# Designing a minibinder for a clostridial PTS EIIB domain

The target is a PTS EIIB type-3 domain-containing protein from Clostridia.

Target sequence: MKKIVLLCNGGLSTGILVKKMKASADATSYDCEISAAPVADAEVVGAEADIILLGPQVRFQMEVVKKQVSCPVVSIDPMAYGTMNGEKVLNQARKEMGD

Starting binder sequence: DEVIRRIENALGEPSPDAWTIDVPEVDEDLIRRVRRFLERNYSNVREYSEKEIEELSKSGDVKGILEFEKDGRRAFAFFRKNEEIRRIFLVILN

Structure prediction before any mutation:
């Protein structure tokens, strides 16, 4: 089971994106856990994460987050985030994890 | 126009290059007011059609997309509305 964590600056938009990613995972029977957390929590939540996805609003903190975690860290495609396309974001994460 | 002032302030400060702006309502009037502001201040302003939005997002939560250019960089305003949110997601691409 893969653990996917989105880091954001907070807000309901990330929660909606997570819900849509979960729906895509369920529709394709992909076994994963998807959650969101503030970027300030990167070290704690990243300790068990298989991948960290950075929300566009916090992508400028990529190098800081990379120093705090051992898993891959990538920024969410801004078009997929803006259109709330959970399928595209999940597929981005799976590709980066080699899955 | 308070929403326009917030957009103007955000675009004047390019870091972090992505912002979420809560709005009282998302409707055609808001999109038109933002489009007019972008047309006065930026170049290559384009409003996406309903069909283009459906091709990019199947959720129904995206009510409008404005593309523009800031200092040679592509940028977007996404207008999002559902039972939980009424927001503009503003982003400048690399």
């Amino acid at each position: 089971m893969k653990k996917i964590v989105l880091l954001c600056n907070g807000g309901l938009s990330t929660g909606i994106l997570v819900k849509k990613m979960k729906a895509s995972a369920d529709a394709t029977s992909y076994d994963c856990e998807i959650s969101a957390a503030p970027v300030a929590d990167a070290e704690v939540v990243g300790a068990e994460a298989d991948i960290i996805l950075l929300g566009p609003q916090v992508r400028f903190q990529m190098e800081v987050v990379k120093k705090q975690v051992s898993c891959p860290v990538v920024s969410i495609d801004p078009m997929a985030y803006g259109t709330m396309n959970g399928e595209k974001v999940l597929n981005q994460a799976r590709k980066e994890m080699g899955d | 126009d308070e929403v326009i002032r917030r957009i103007e302030n955000a675009l004047g400060e390019p870091s972090p290059d992505a912002w979420t702006i809560d709005v009282p309502e998302v409707d055609e009037d808001l999109i038109r007011r933002v489009r007019r502001f972008l047309e006065r201040n930026y170049s290559n302003v384009r409003e996406y059609s309903e069909k283009e939005i459906e091709e990019l997002s199947k959720s129904g939560d995206v009510k409008g997309i404005l593309e523009f250019e800031k200092d040679g960089r592509r940028a977007f305003a996404f207008f999002r509305k559902n039972e939980e949110i009424r927001r503009i997601f503003l982003v400048i691409l690399n």

All structures and binding outcomes here are in silico predictions from a model, not measurements.

## Design 1: P14R, P16R and K63P

Three binder loop residues change. P16 rests against the target's F60, while P14 and K63 make no lasting contact with the target.

When it comes to these mutations, predicted binding gets better, and this design becomes the parent sequence, the basis for further changes. R16 still lies against F60, and R14 and P63 stay off the target. The binder's D17 gains a salt bridge with target R59, perhaps because removing two prolines lets its loop shift, though no single mutation can be credited.

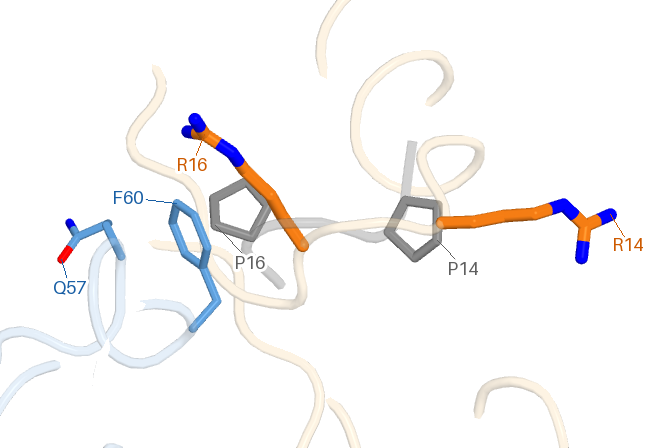
P16R and P14R are shown with target Q57 and F60, with old side chains in gray, new ones in orange and target residues in blue. Dashes in these pictures mark polar contacts in a single prediction; a bond that most other predictions lack is treated as absent in the text.

## Design 2: R80H and E84V

The binder's R80, on strand 3, hydrogen-bonds to target S13 and the Y81 backbone and leans on M84. Binder loop residue E84 only grazes target L12 and I16.

With both mutations in place, predicted binding rises, and both join the parent sequence. H80 hydrogen-bonds to the target's G82 backbone and packs against G82 and M84. V84 meets target L12, and binder V62 now reaches target M84, although binder I92 loses a backbone hydrogen bond to R59. Replacing two charged side chains with more compact ones plausibly suits this largely nonpolar surface.

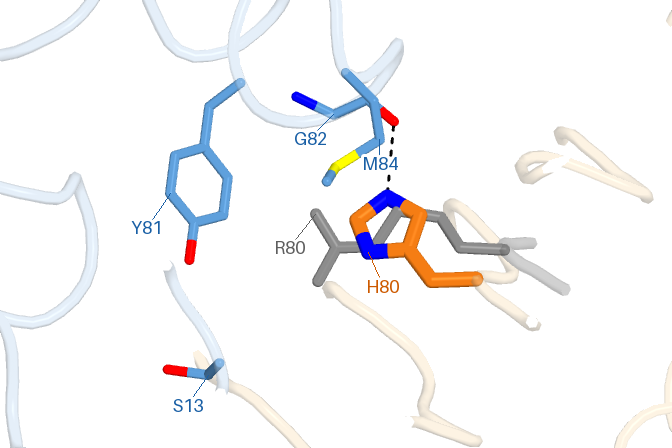
R80H is shown with target S13, Y81, G82 and M84.

## Design 3: D61E, F78H and N82E

The binder's F78, on strand 3, covers target M79, G82 and T83. In the binder's loops, D61 forms a salt bridge with target K20, and N82 brushes I16.

If these mutations are introduced, binding is expected to weaken, so the parent sequence stands. E61 keeps the salt bridge and E82 rests on I16, but H78 loses M79 and binder V84 loses L12. Reduced nonpolar packing is a likely cost.

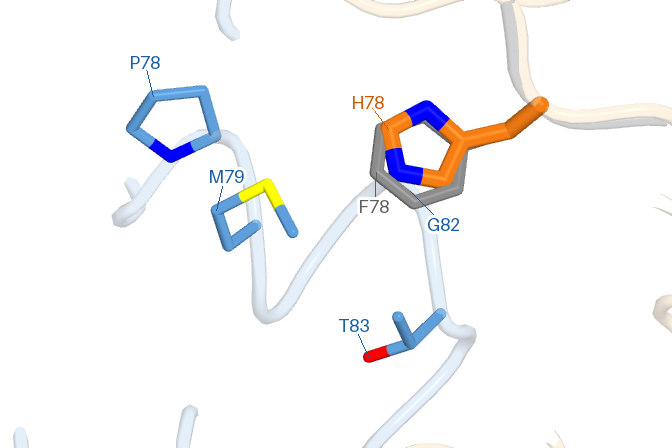
F78H is shown with target P78, M79, G82 and T83.

## Design 4: W19Y, F78I and H80K

The binder's W19, on strand 1, makes only glancing contact with target Q57. F78 covers target M79, G82 and T83, and H80 bonds to the G82 backbone beside M84.

This combination counts as a heavy loser for predicted binding and is dropped. Y19 has no stable contact, while I78 keeps the phenylalanine's partners. K80 bonds to target S13 instead of G82, and binder R87 loses its packing against S13. Target M84 exchanges binder V62 for D61. The rearrangement around position 80 may be responsible, but the other mutations could contribute.

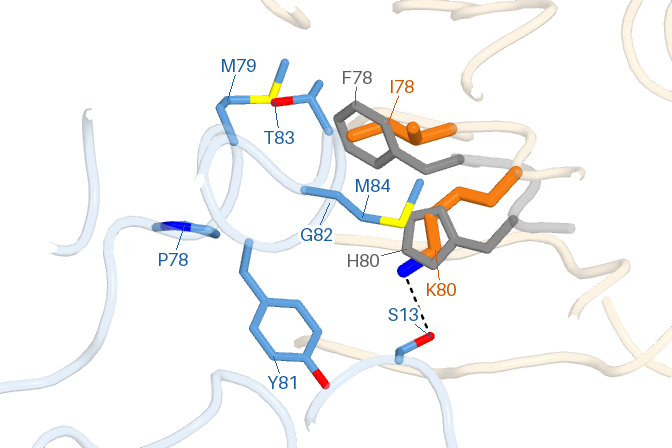
F78I and H80K are shown with target S13, P78, M79 and Y81 through M84.

## Design 5: D61L and V62L

In one binder loop, D61 pairs with target K20, and V62 sits against T83 and M84.

Introducing the two leucines leaves predicted affinity about the same, and the parent sequence is retained. L61 merely skims I16 and K20, L62 keeps only T83, and binder L56 loses a backbone hydrogen bond to target N85. Neither the salt bridge nor the contact between position 62 and M84 appears essential.

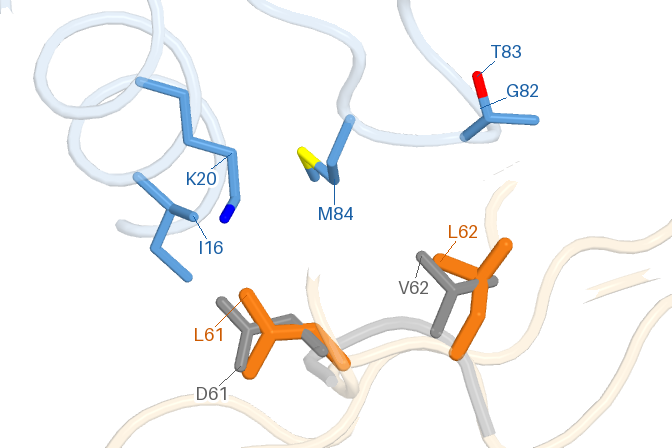
V62L and D61L are shown with target I16, K20, G82, T83 and M84.

## Design 6: N82T and I85L

Both binder loop residues face target I16, which N82 touches lightly and I85 packs against.

As for this pair, predicted binding stays roughly where it was, and neither mutation is kept. T82 packs against I16, and L85 against S13 and I16. Elsewhere, binder D17 loses its salt bridge, and binder T20 trades its hydrogen bond to target Q57 for simple packing. The gains and losses may cancel.

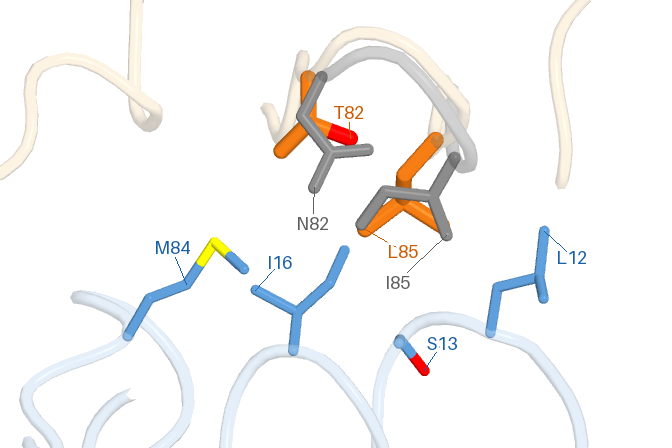
I85L and N82T are shown with target L12, S13, I16 and M84.

## Design 7: H80R

This mutation restores the binder's original arginine in place of H80, which bonds to the target's G82 backbone and nestles against G82 and M84.

With arginine back, predicted binding falls sharply, so histidine stays. R80 bonds to target S13 and the Y81 backbone but leaves G82. Binder V62 loses M84 and binder R87 loses S13, just as with K80. A long, positive side chain seems to disturb its neighbors here, despite the extra hydrogen bond. This reversal suggests that histidine contributed to the gain in design 2.

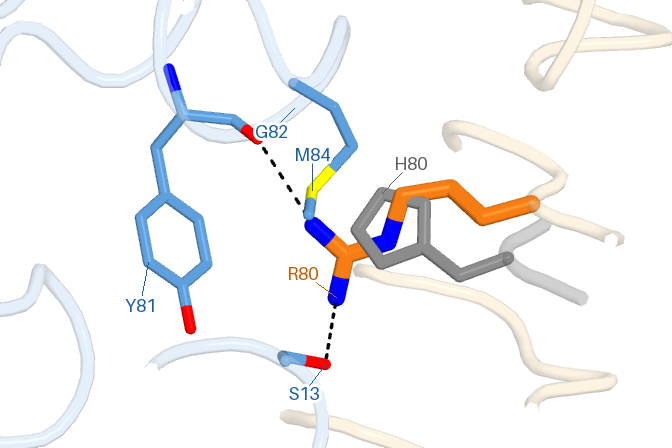
H80R is shown with target S13, Y81, G82 and M84.

## Design 8: A18V, I85V and F89R

The binder's F89, on strand 4, lies among target P56, Q57, Y81 and G82. Binder A18, on strand 1, touches P56 and Q57, and I85 touches I16.

If all three are replaced, binding is predicted to weaken greatly, and the design is set aside. The valines keep their predecessors' contacts, but R89 retains only Y81 while adding a hydrogen bond to S13. Binder T20 loses its bond to Q57, V62 loses M84, and H80 no longer packs against G82. A flexible, charged chain is probably a poor substitute for the ring.

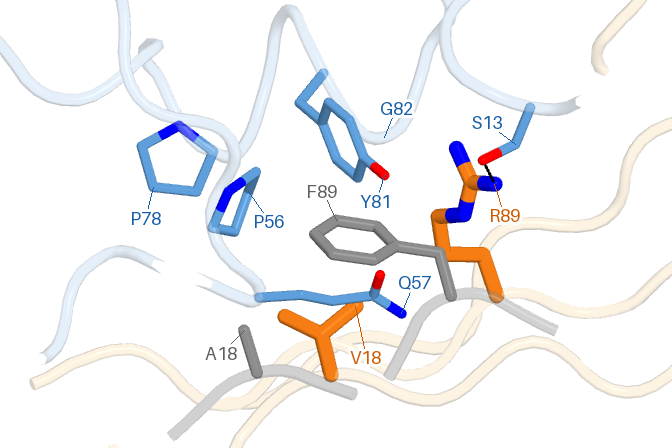
F89R and A18V are shown with target S13, P56, Q57, P78, Y81 and G82.

## Design 9: R16Y, D17N and V91Y

The binder's R16 rests on target F60, and D17 pairs with R59. On strand 4, binder V91 contacts target P78.

This set is a loser for predicted binding and is not carried forward. The tyrosines keep F60 and P78, but neutral N17 cannot form the salt bridge, and binder L93 loses P78, possibly displaced by the bulkier Y91. Either loss could matter, although design 6 gives up the same bridge without a net penalty.

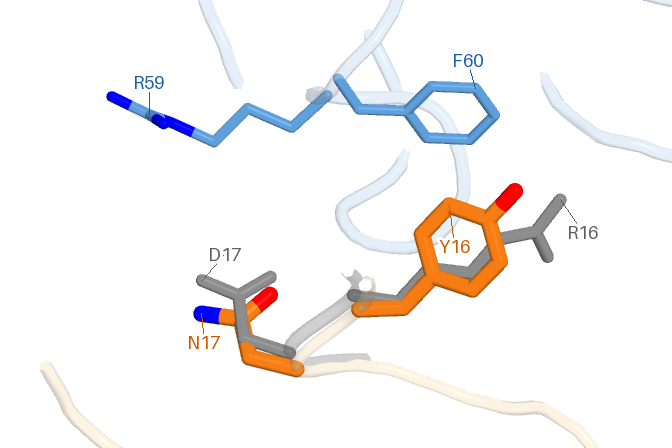
R16Y and D17N are shown with target R59 and F60.

## Design 10: F89Y

One hydroxyl is added to the binder ring that contacts target P56, Q57, Y81 and G82.

Introducing it decreases predicted affinity, so F89 remains. Y89 hydrogen-bonds to the target's P78 backbone and binder R87 gains a bond to Y81, yet the ring loses Q57. Accommodating the hydroxyl may shift the ring or bury a polar group at a cost the new bonds do not repay.

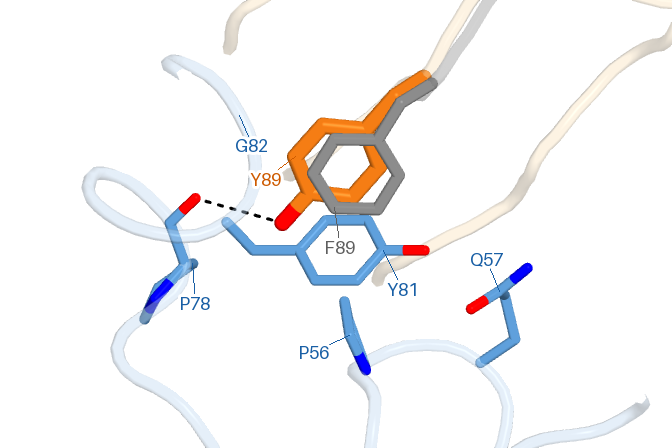
F89Y is shown with target P56, Q57, P78, Y81 and G82.

## Design 11: L56V and S57T

The binder's L56, on helix 3, and S57, in the following loop, both touch target T83. L56 also makes a backbone hydrogen bond to N85, and S57 bonds to the T83 backbone.

When it comes to these substitutions, predicted binding holds about steady, and the parent sequence is unchanged. Both new residues contact T83, and T57 preserves the hydrogen bond. The bond to N85 disappears, as in design 5, and again seems dispensable.

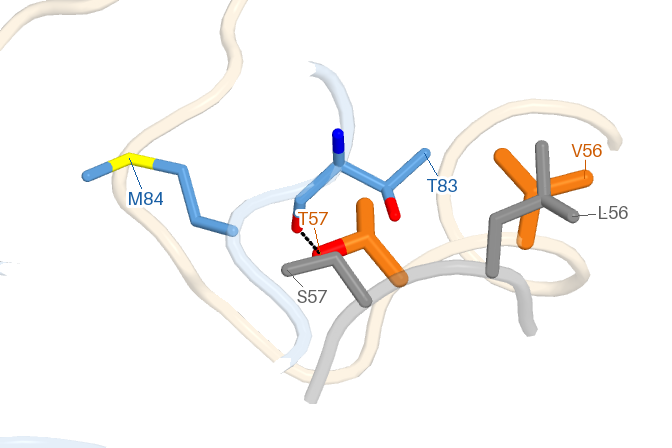
S57T and L56V are shown with target T83 and M84.

## Design 12: L56F and H80S

The binder's L56 contacts target T83 and N85, while H80 engages G82 and M84.

With these two mutations in place, predicted binding falls, and both are discarded. F56 adds target M79 and binder V84 adds I16, but S80 touches only M84, which again exchanges binder V62 for D61. Serine, lysine and arginine all miss G82, suggesting that histidine's shape matters more than shortness alone. The effect of F56 cannot be separated.

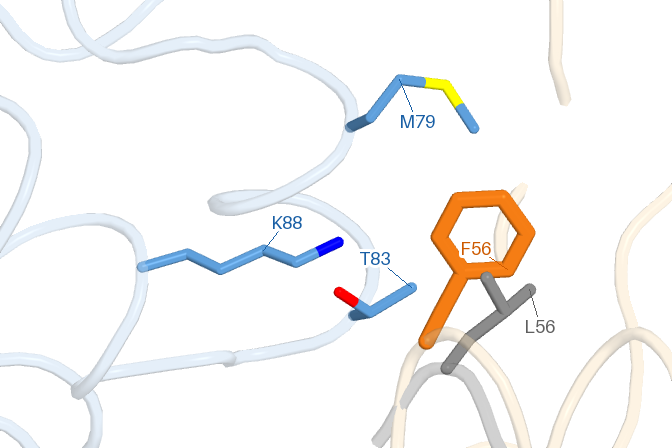
L56F is shown with target M79, T83 and K88.

## Design 13: S57A

This mutation removes the hydroxyl from binder S57, which touches target T83 and hydrogen-bonds to its backbone.

If alanine is introduced, binding is expected to stay about the same, and the parent sequence keeps serine. A57 still touches T83 but makes no hydrogen bond. That bond apparently adds little, perhaps because water can satisfy the same groups.

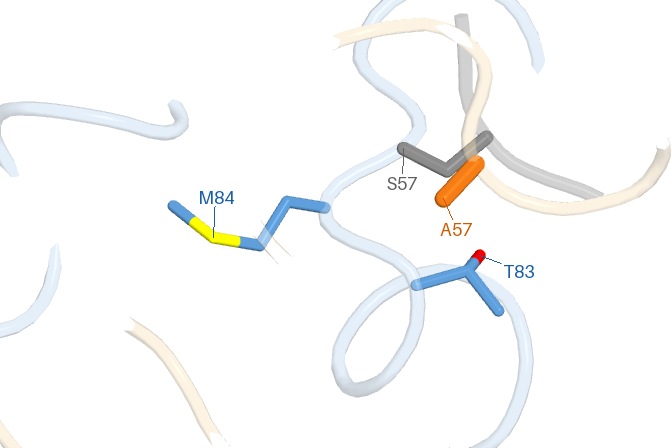
S57A is shown with target T83 and M84.

## Design 14: R87N

In the parent sequence, the binder's R87 on strand 4 lies against target S13 without hydrogen-bonding to it.

R87N is a winner for predicted binding and enters the parent sequence. N87 forms a hydrogen bond to S13. A short, neutral amide probably meets the serine hydroxyl more economically than a long, charged chain with many possible conformations.

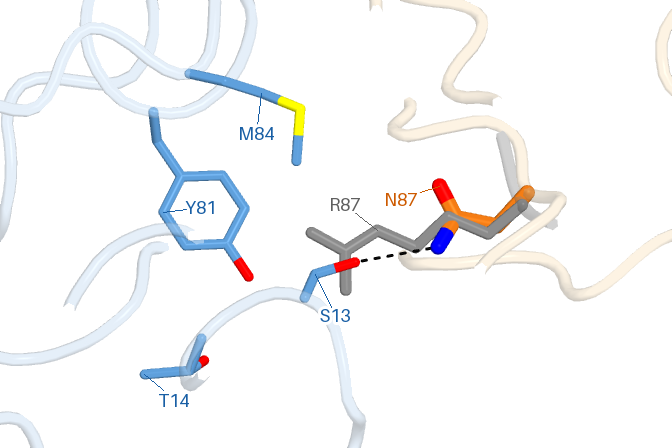
R87N is shown with target S13, T14, Y81 and M84.

## Design 15: A18V, W19N and T20Y

These three residues run along the binder's strand 1. A18 touches target P56, W19 grazes Q57, and T20 hydrogen-bonds to Q57.

Introducing the three mutations greatly decreases predicted affinity, and none is kept. V18 touches P56 and Q57, while N19 has no lasting contact. Y20 spreads across target S13, Q57 and Y81, bonding to Y81. However, binder D17 loses its salt bridge, F89 loses Q57, and V91 loses P78. The larger side chains may crowd the interface, or losing tryptophan may unsettle the strand.

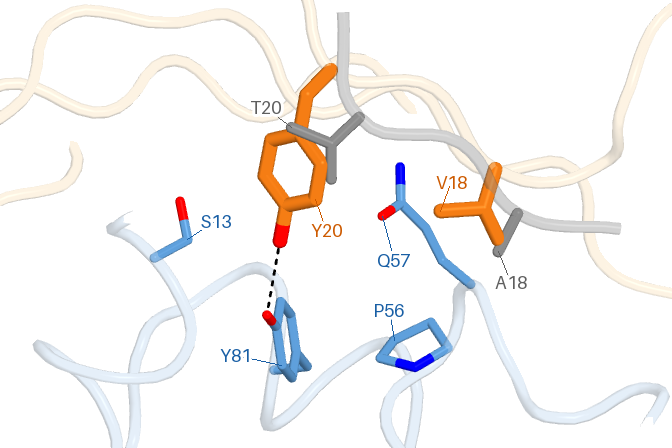
T20Y and A18V are shown with target S13, P56, Q57 and Y81.

## Design 16: F76W and F89N

The binder's F76, on strand 3, rests on target M79, and F89 contacts P56, Q57, Y81 and G82.

As for this pair, predicted binding gets worse, and the parent sequence stands. W76 adds target P78, and binder Y48, L56 and V91 also gain contacts. N89 bonds to Q57 and keeps Y81 but leaves P56 and G82, while binder V62, F78 and V84 each lose a contact. Removing the phenyl ring is a plausible cause, consistent with the other substitutions at position 89.

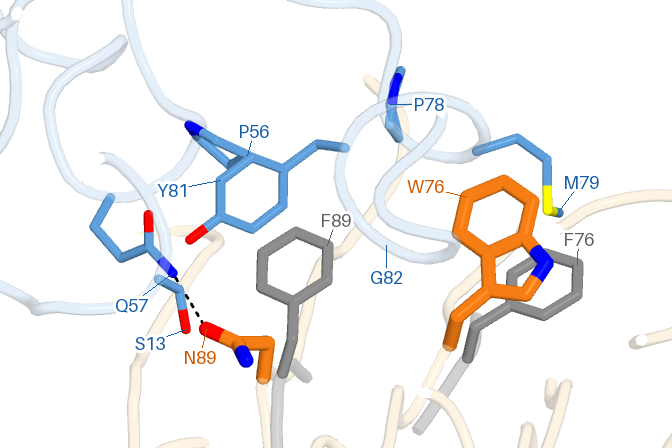
F89N and F76W are shown with target S13, P56, Q57, P78, M79, Y81 and G82.

## The resulting binder

Design 14 is the best overall, carrying P14R, P16R, K63P, R80H, E84V and R87N. Its interface is modelled with confidence, and its predicted binding is far better than that of the starting binder.

Final binder sequence: DEVIRRIENALGERSRDAWTIDVPEVDEDLIRRVRRFLERNYSNVREYSEKEIEELSKSGDVPGILEFEKDGRRAFAFFHKNEVIRNIFLVILN

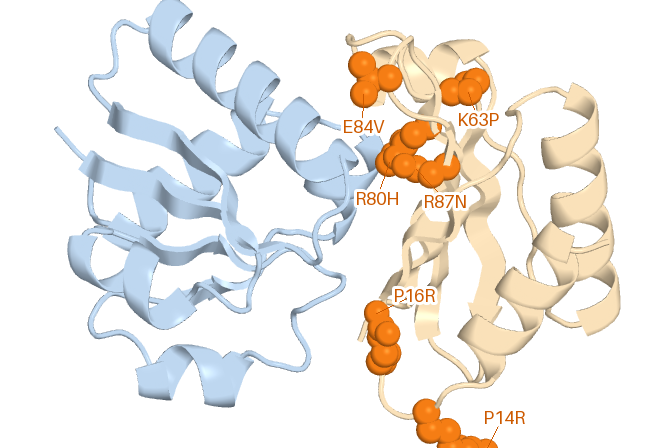
The final complex shows the target in pale blue and the binder in pale orange, with side chains that differ from the start as orange spheres.

## What this target wants from a binder

The predictions favor nonpolar binder side chains across the target surface from P78 to M84, with a few compact polar partners. The clearest preferences are phenylalanine at binder position 89, against target P56, Q57, Y81 and G82; histidine at 80, bonded to the G82 backbone; and asparagine at 87, bonded to S13.

Supporting contacts, less firmly established, include binder F76 and F78 over target M79, V91 and L93 on P78, and V84 and I85 against L12 and I16. Binder A18 and T20 meet target P56 and Q57, while R16 and D17 meet F60 and R59. Binder positions 56, 57, 61 and 62 tolerate some change.

The predictions argue against long, positive side chains at binder position 80, added polarity at 89 and, more tentatively, extra bulk at 18 and 20. Additional hydrogen bonds do not appear to help when they come at the expense of existing packing.